# Tuning a minibinder against a Prosthecochloris SRPBCC protein

The starting design was a 93-residue minibinder that rested two helices and its N-terminal loop against an SRPBCC domain-containing protein from Prosthecochloris.

Target sequence, possibly one domain of the protein: MKEIRTGITIHAPRDRVWEVLTDFSRYGEWNPLIPSVTGELAVGNRLQIHIRFPLLPAMPLETVVASLVPEEQFSWRGRLVSGQVAEGVHFFELRPESDNETTFVNRELFGGVATATMIWPLQQALAEGYRRMNRALKEYIESGSCFL

Starting binder sequence: MDDYYDELFRGISPELYRQLSDLVVQFLFVYARAAERVAGLDPETARRALRYLRDTSKEPIGGIFANLDDPEAATAIVEKMRPVLAEQRALLA

Predicted complex (target, then binder):
């Protein structure tokens, strides 16, 4: 199993970061990696997402919410199919550092037969996509754009 | 908020962006083809073949992302990668 893990520290309370992160209706305002999410965040629900990694074709994915712990984390499971089954679980995690400082961890675990062959060359595109999302979330919150 | 592509790839022409994207997609295709070709080989031979393809494309692909804000460097990467892709395709033909 291969993990891609990124993170960023955001100068905001955890509940503020959580509100922004779970308001899927406004993802198109700030999220360069995941411009749209349709569906409700509840374990077992299907979500329709669109995802745009750098230098890769934009693609729609259907995911299933795998976990939800309010203000701490949620995750969803997606499947890539190209004659073989490859699965990923994407985690969005918040860790409070202080009353006004939260670490956002953006990570994905990949399983399946294609991991050693396909994920390694994609690793740079995936990581850069995650880092761009992290920076955009930080900027959106810290600039006050989330209140507009 | 500015367009995602404008911020990430500032100064890169639409044509250069397409060339970089094509290179990344072609490496993915080579890996998919390699996986098909190694099916049924003994495990050690399969691992060596896949490691070779991974190792020969790891630095070129990483170089693309390290130089996204420099069009001259990105163009140089495209030119360096063409023969690498041609060699990999010939090995899998």

All structures and outcomes described here are computed predictions, untested by experiment.

On binder helix 1, Tyr17, Leu20, Ser21 and Val24 gathered around target Leu55, with Tyr17 and Ser21 hydrogen-bonding to its backbone. Binder Leu28, Tyr31 and helix 2 lay along the target stretch from Thr117 to Glu128, while the N-terminal loop reached target Pro32, Arg52, Pro54 and Arg132. Each mutant was compared with its parent, the best design up to that point.

## Mutant 1

The variant combining tyrosine 4 to leucine and serine 21 to glutamate was predicted to bind worse and was dropped. Tyr4 had lain against target Pro32 and Arg52, and Ser21 had hydrogen-bonded to target Leu55. Losing the serine hydroxyl may have mattered, but the mutant could not be placed reliably, and neither mutation was tested alone.

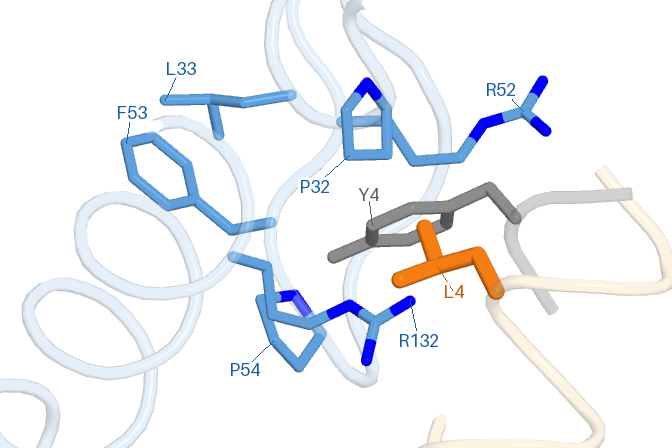
Tyrosine 4 to leucine near target Pro32 and Arg52, with the old side chain gray, the new one orange and target residues blue. In every panel, a dashed line is a polar contact in that particular model; the text counts only contacts that most of the models share.

## Mutant 2

Changing phenylalanine 65 to tryptophan left the predicted hold neither tighter nor looser, so the parent stayed. On helix 2, Phe65 had bridged target Pro54 and Leu55 to Gln124, Ala125 and Glu128. The mutant's placement was uncertain, leaving open whether the larger ring could do likewise.

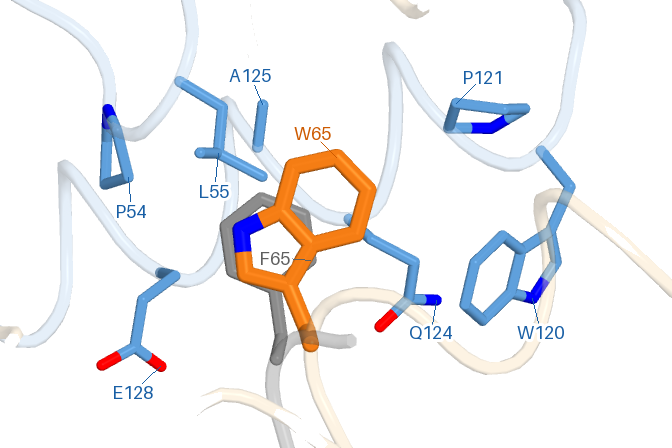
Phenylalanine 65 to tryptophan, with target Leu55, Gln124, Ala125 and Glu128.

## Mutant 3

With isoleucine 61 to leucine applied, binding was presumably maintained, and the parent was retained. Ile61, on helix 2, had rested on target Pro121, whereas leucine only grazed Pro121 and Gln124. The similar size and hydrophobicity of these isomers may explain the tolerance.

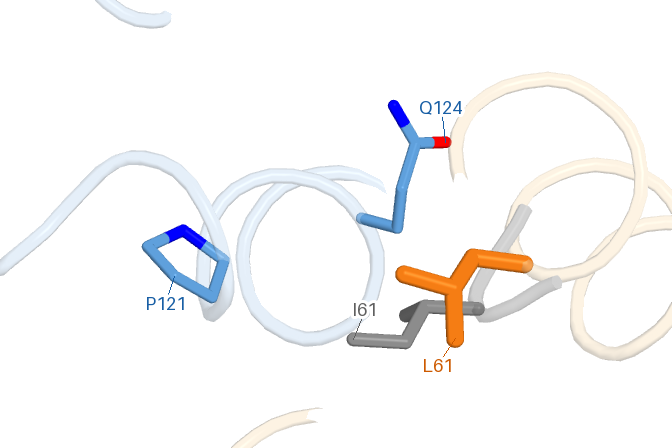
Isoleucine 61 to leucine beside target Pro121 and Gln124.

## Mutant 4

The tyrosine 31 to asparagine variant was predicted to bind better and became the parent. On helix 1, the tyrosine had lain against target Thr117 and Pro121. Asparagine hydrogen-bonded to Thr117 and contacted target Met118.

The binder also shifted, bringing its Phe27 onto target Met118, Pro121 and Leu122 while giving up contacts that included binder Arg54 with target Trp120. The smaller side chain may have let helix 1 settle onto this hydrophobic patch.

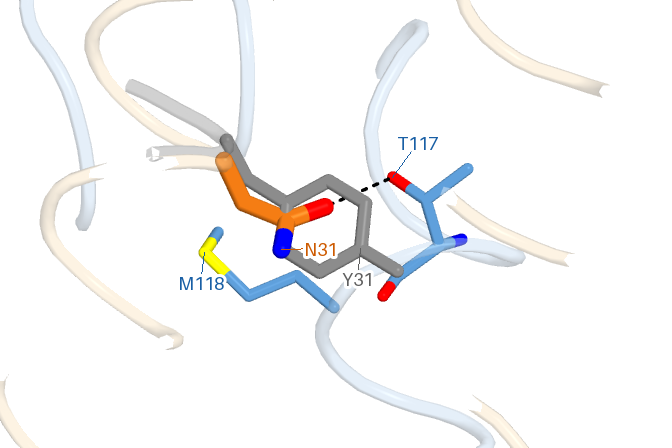
Tyrosine 31 to asparagine near target Thr117 and Met118, with the old binder superimposed on the new pose.

## Mutant 5

Changing leucine 8 to phenylalanine loosened the predicted hold. In the parent, this loop leucine touched target Pro54 and Glu128, but phenylalanine kept only Glu128. The rigid ring perhaps fitted between them less well than a branched chain.

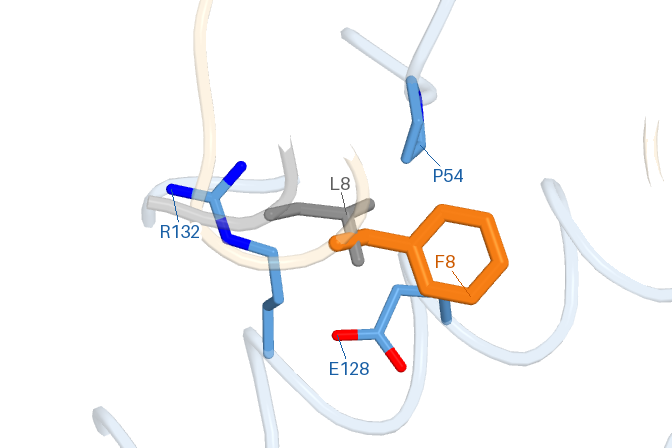
Leucine 8 to phenylalanine, with target Pro54, Glu128 and Arg132.

## Mutant 6

With leucine 20 to glutamate applied, predicted binding was greatly reduced. Leu20 had pressed against target Leu55 from helix 1, and the mutant had no dependable binding position. A carboxylate is costly to remove from water, so it probably suited this nonpolar site poorly.

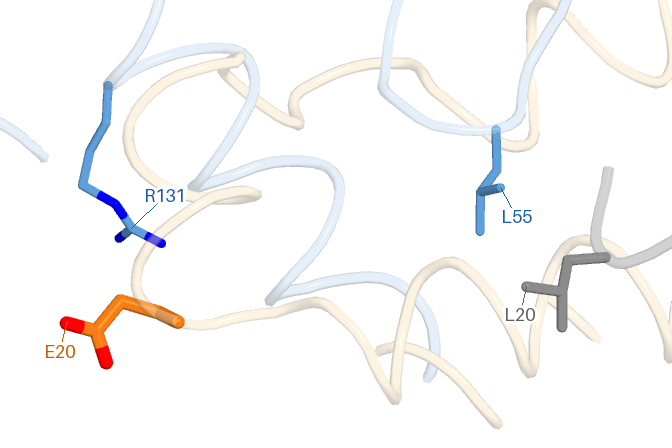
Leucine 20 to glutamate beside target Leu55, with the mutant superimposed on the parent's pose.

## Mutant 7

The variant pairing tyrosine 17 to leucine with alanine 66 to leucine was predicted to bind far worse. Tyr17 had offered target Leu55 both packing and a backbone hydrogen bond, while Ala66 on helix 2 had only brushed target Gln124. No trustworthy complex emerged. Loss of the hydroxyl, added bulk at position 66, or both could have been responsible.

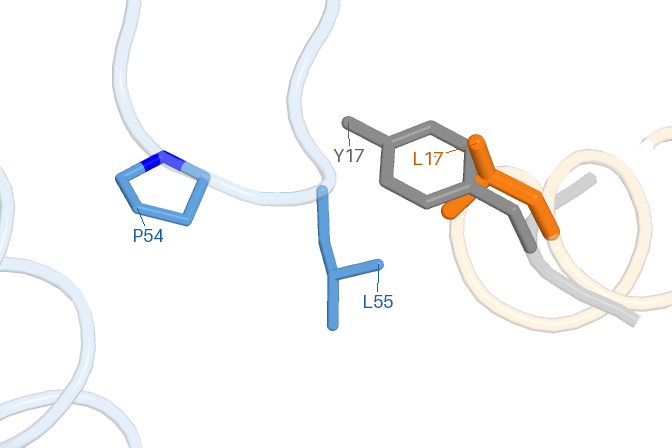
Tyrosine 17 to leucine near target Pro54 and Leu55.

## Mutant 8

Changing phenylalanine 65 to leucine made little difference to the modelled hold, and the parent stayed. Firm contacts with target Leu55, Gln124 and Ala125 became glancing ones, joined by a light touch on Pro121. An aromatic ring therefore seemed dispensable here.

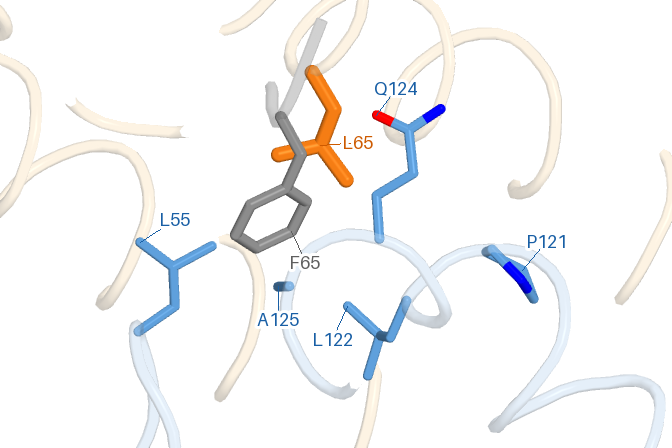
Phenylalanine 65 to leucine, with target Leu55, Pro121, Gln124 and Ala125.

## Mutant 9

With glycine 62 to serine and phenylalanine 65 to methionine applied, predicted binding was greatly enhanced, and both were carried forward. Gly62 had scarcely reached target Pro121, whereas serine nestled against it and formed a backbone-to-backbone hydrogen bond. Met65 kept target Gln124 and Ala125 and exchanged Leu55 for Glu128. Binder Ala46 also gained target Val113, and binder Ile61 gained target Leu122.

Since the new bond did not use the serine hydroxyl, closer seating of helix 2 is a plausible explanation. Neither mutation could be credited alone.

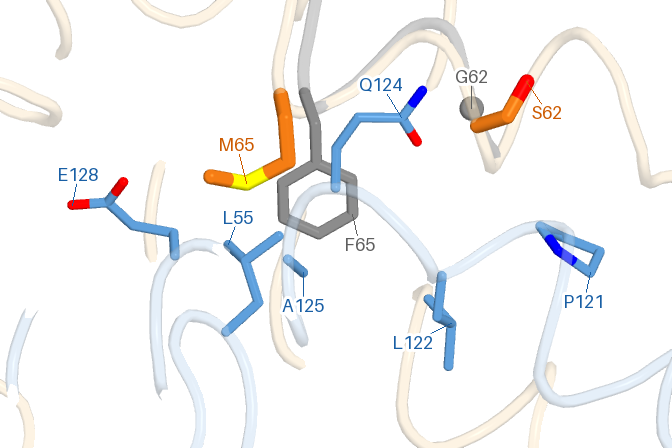
Glycine 62 to serine and phenylalanine 65 to methionine, with target Pro121, Gln124, Ala125 and Glu128.

## Mutant 10

The leucine 53 to phenylalanine variant was expected to bind better and was kept. Neither residue at this helix 2 position touched the target consistently. Binder Ala35 gained target Ala114, while packing was lost between binder Phe9 and target Pro54 and between binder Asn31 and target Thr117. These contacts did not explain the gain.

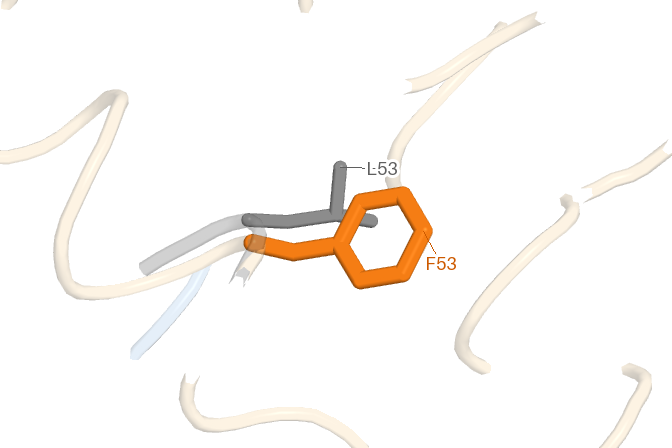
Leucine 53 to phenylalanine, with no target residue close enough to draw.

## Mutant 11

Changing leucine 28 to glutamine and leucine 68 to arginine tightened the predicted hold, giving a new parent. On helix 1, Leu28 had contacted target Leu56, Met118 and Leu122, of which glutamine kept only Leu122. Binder loop position 68 made no lasting contact before or after.

Binder Asn31 traded packing against target Met118 for Thr117, and binder Leu50 moved from target Thr117 to Ala114. The rearrangement offered no clear cause, and the two mutations' effects could not be separated.

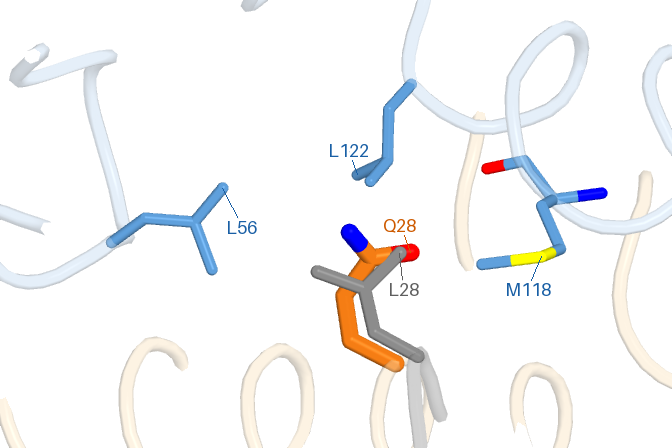
Leucine 28 to glutamine, with target Leu56, Met118 and Leu122.

## Mutant 12

With phenylalanine 9 to glutamate and phenylalanine 53 to lysine applied, computed binding fell sharply. Phe9 had reached target Leu55 from the binder's loop, and Phe53 had skimmed target Thr117. The mutant's position was too uncertain to interpret. Both mutations replaced a hydrophobic ring with a charge, which may have disturbed the interface or the binder's own packing.

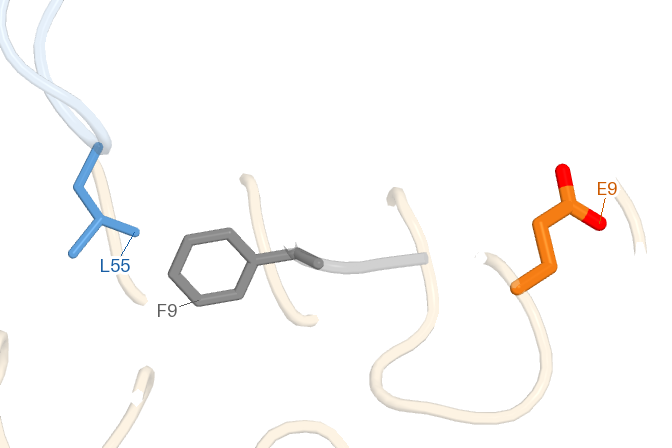
Phenylalanine 9 to glutamate near target Leu55, with the mutant superimposed on the parent's pose.

## Mutant 13

The arginine 54 to proline variant was predicted to bind far worse. Arg54 had leaned on target Ala116 and Thr117, but proline made no persistent contact. The binder shifted, its Phe27 lost target Leu122, and its Asp6 approached the like charge of target Glu128. Proline lacks a backbone amide hydrogen and probably distorted helix 2.

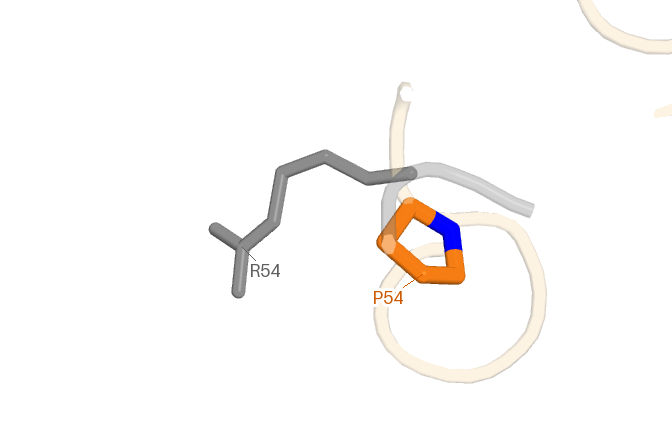
Arginine 54 to proline, with the old binder superimposed on the new pose and no target residue drawn.

## Mutant 14

Changing tyrosine 4 to threonine left the predicted hold about the same, and the mutation was not kept. Tyr4 no longer touched the target steadily, and threonine only brushed target Pro32 and Arg52. Binder Tyr5 and Phe9 gained target Gly129 and Pro54, respectively, perhaps offsetting the lost hydrogen bond between binder Tyr17 and target Leu55.

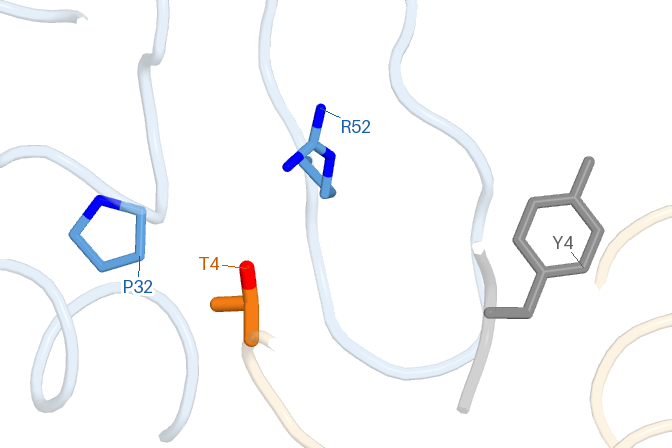
Tyrosine 4 to threonine near target Pro32 and Arg52, with the old binder superimposed on the new pose.

## Mutant 15

With lysine 58 to histidine and isoleucine 64 to phenylalanine applied, modelled binding was much reduced. On helix 2, His58 lay against target Trp120 and Pro121, where lysine had hardly reached Pro121. However, Phe64 lost isoleucine's contact with target Leu55, and binder Phe27 lost target Pro121 and Leu122. These hydrophobic losses may have outweighed the gains, though neither mutation was isolated.

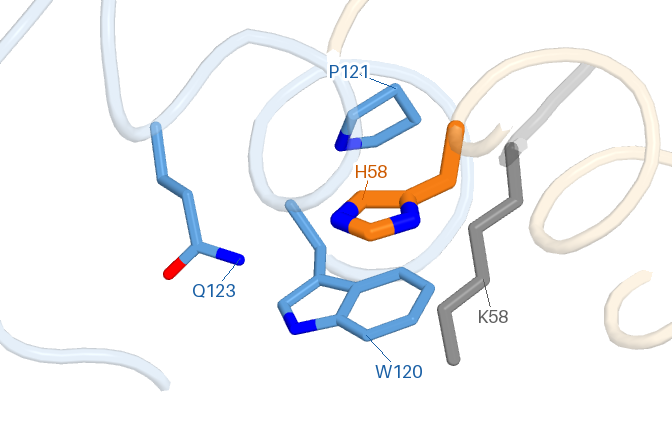
Lysine 58 to histidine, with target Trp120, Pro121 and Gln123.

## Mutant 16

The alanine 39 to methionine variant was computed to bind far worse. From the loop between the helices, methionine packed against target Val85, which alanine had only grazed. Binder Gln28 and Asn31 gained hydrogen bonds to the target backbone, but binder Val24 lost target Leu56 and Leu122, and binder Phe27 lost target Pro121. Extra contact at the edge apparently came at the expense of central packing.

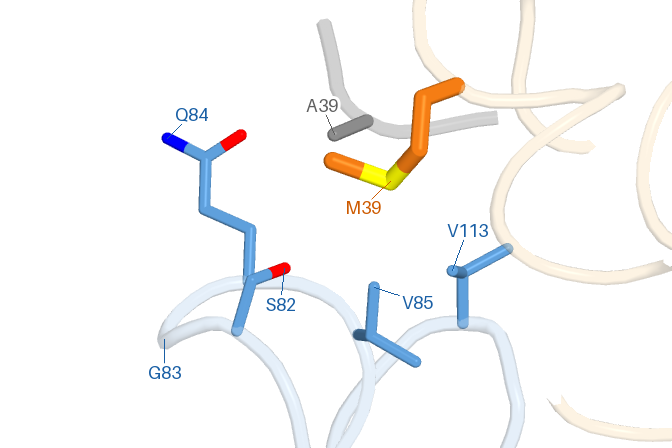
Alanine 39 to methionine, with target Ser82, Val85 and Val113.

## Mutant 17

Changing alanine 39 to proline greatly loosened the predicted hold. The light touch on target Val85 vanished, the binder shifted, and its Val24 lost target Leu55 and Leu56. Since both a long residue and a rigid one disrupted Val24's contacts, this loop may help to position helix 1.

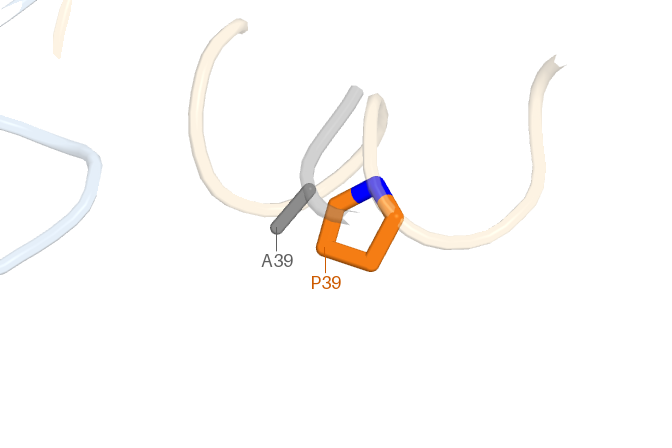
Alanine 39 to proline, with the old binder superimposed on the new pose and no target residue drawn.

## What the target wants from a binder

Mutant 11 was the best design, with a confidently modelled interface and far better predicted binding than the start. It carried Gln28, Asn31, Phe53, Ser62, Met65 and Arg68.

Final binder sequence: MDDYYDELFRGISPELYRQLSDLVVQFQFVNARAAERVAGLDPETARRALRYFRDTSKEPISGIMANRDDPEAATAIVEKMRPVLAEQRALLA

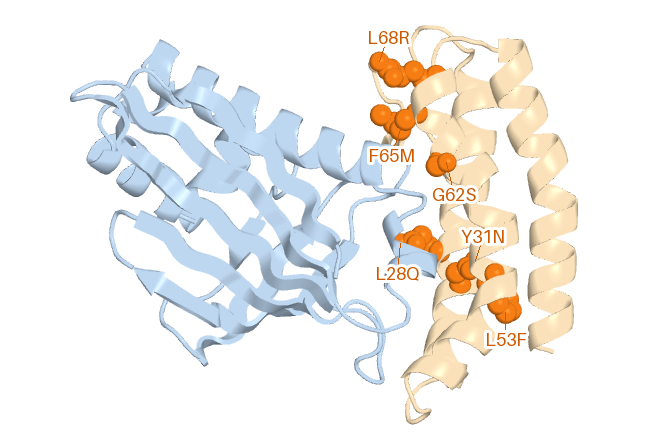
The final complex, with the target pale blue, the binder pale orange and side chains that differ from the start as orange spheres.

The predictions favored covering two largely hydrophobic patches. Around target Leu55, they favored nonpolar packing from binder Phe9, Val24 and Ile64, with Tyr17 and Ser21 hydrogen-bonding to the target backbone. Over target Met118, Pro121 and Leu122, they favored an aromatic ring at binder position 27, supported by an aliphatic residue at 61.

Beside these patches, compact, polar Asn31 was preferred to tyrosine next to target Thr117, and Ser62 with Met65 suited the target surface from Pro121 to Glu128. Binder Phe53 and the Gln28 and Arg68 pair also helped, for reasons the contacts did not reveal.

The predictions argued against charge in place of the hydrophobic residues facing target Leu55, phenylalanine at binder position 8, proline at 54 in helix 2, and bulk or rigidity at 39. New contacts at the rim did not appear to compensate for lost packing on the two central patches.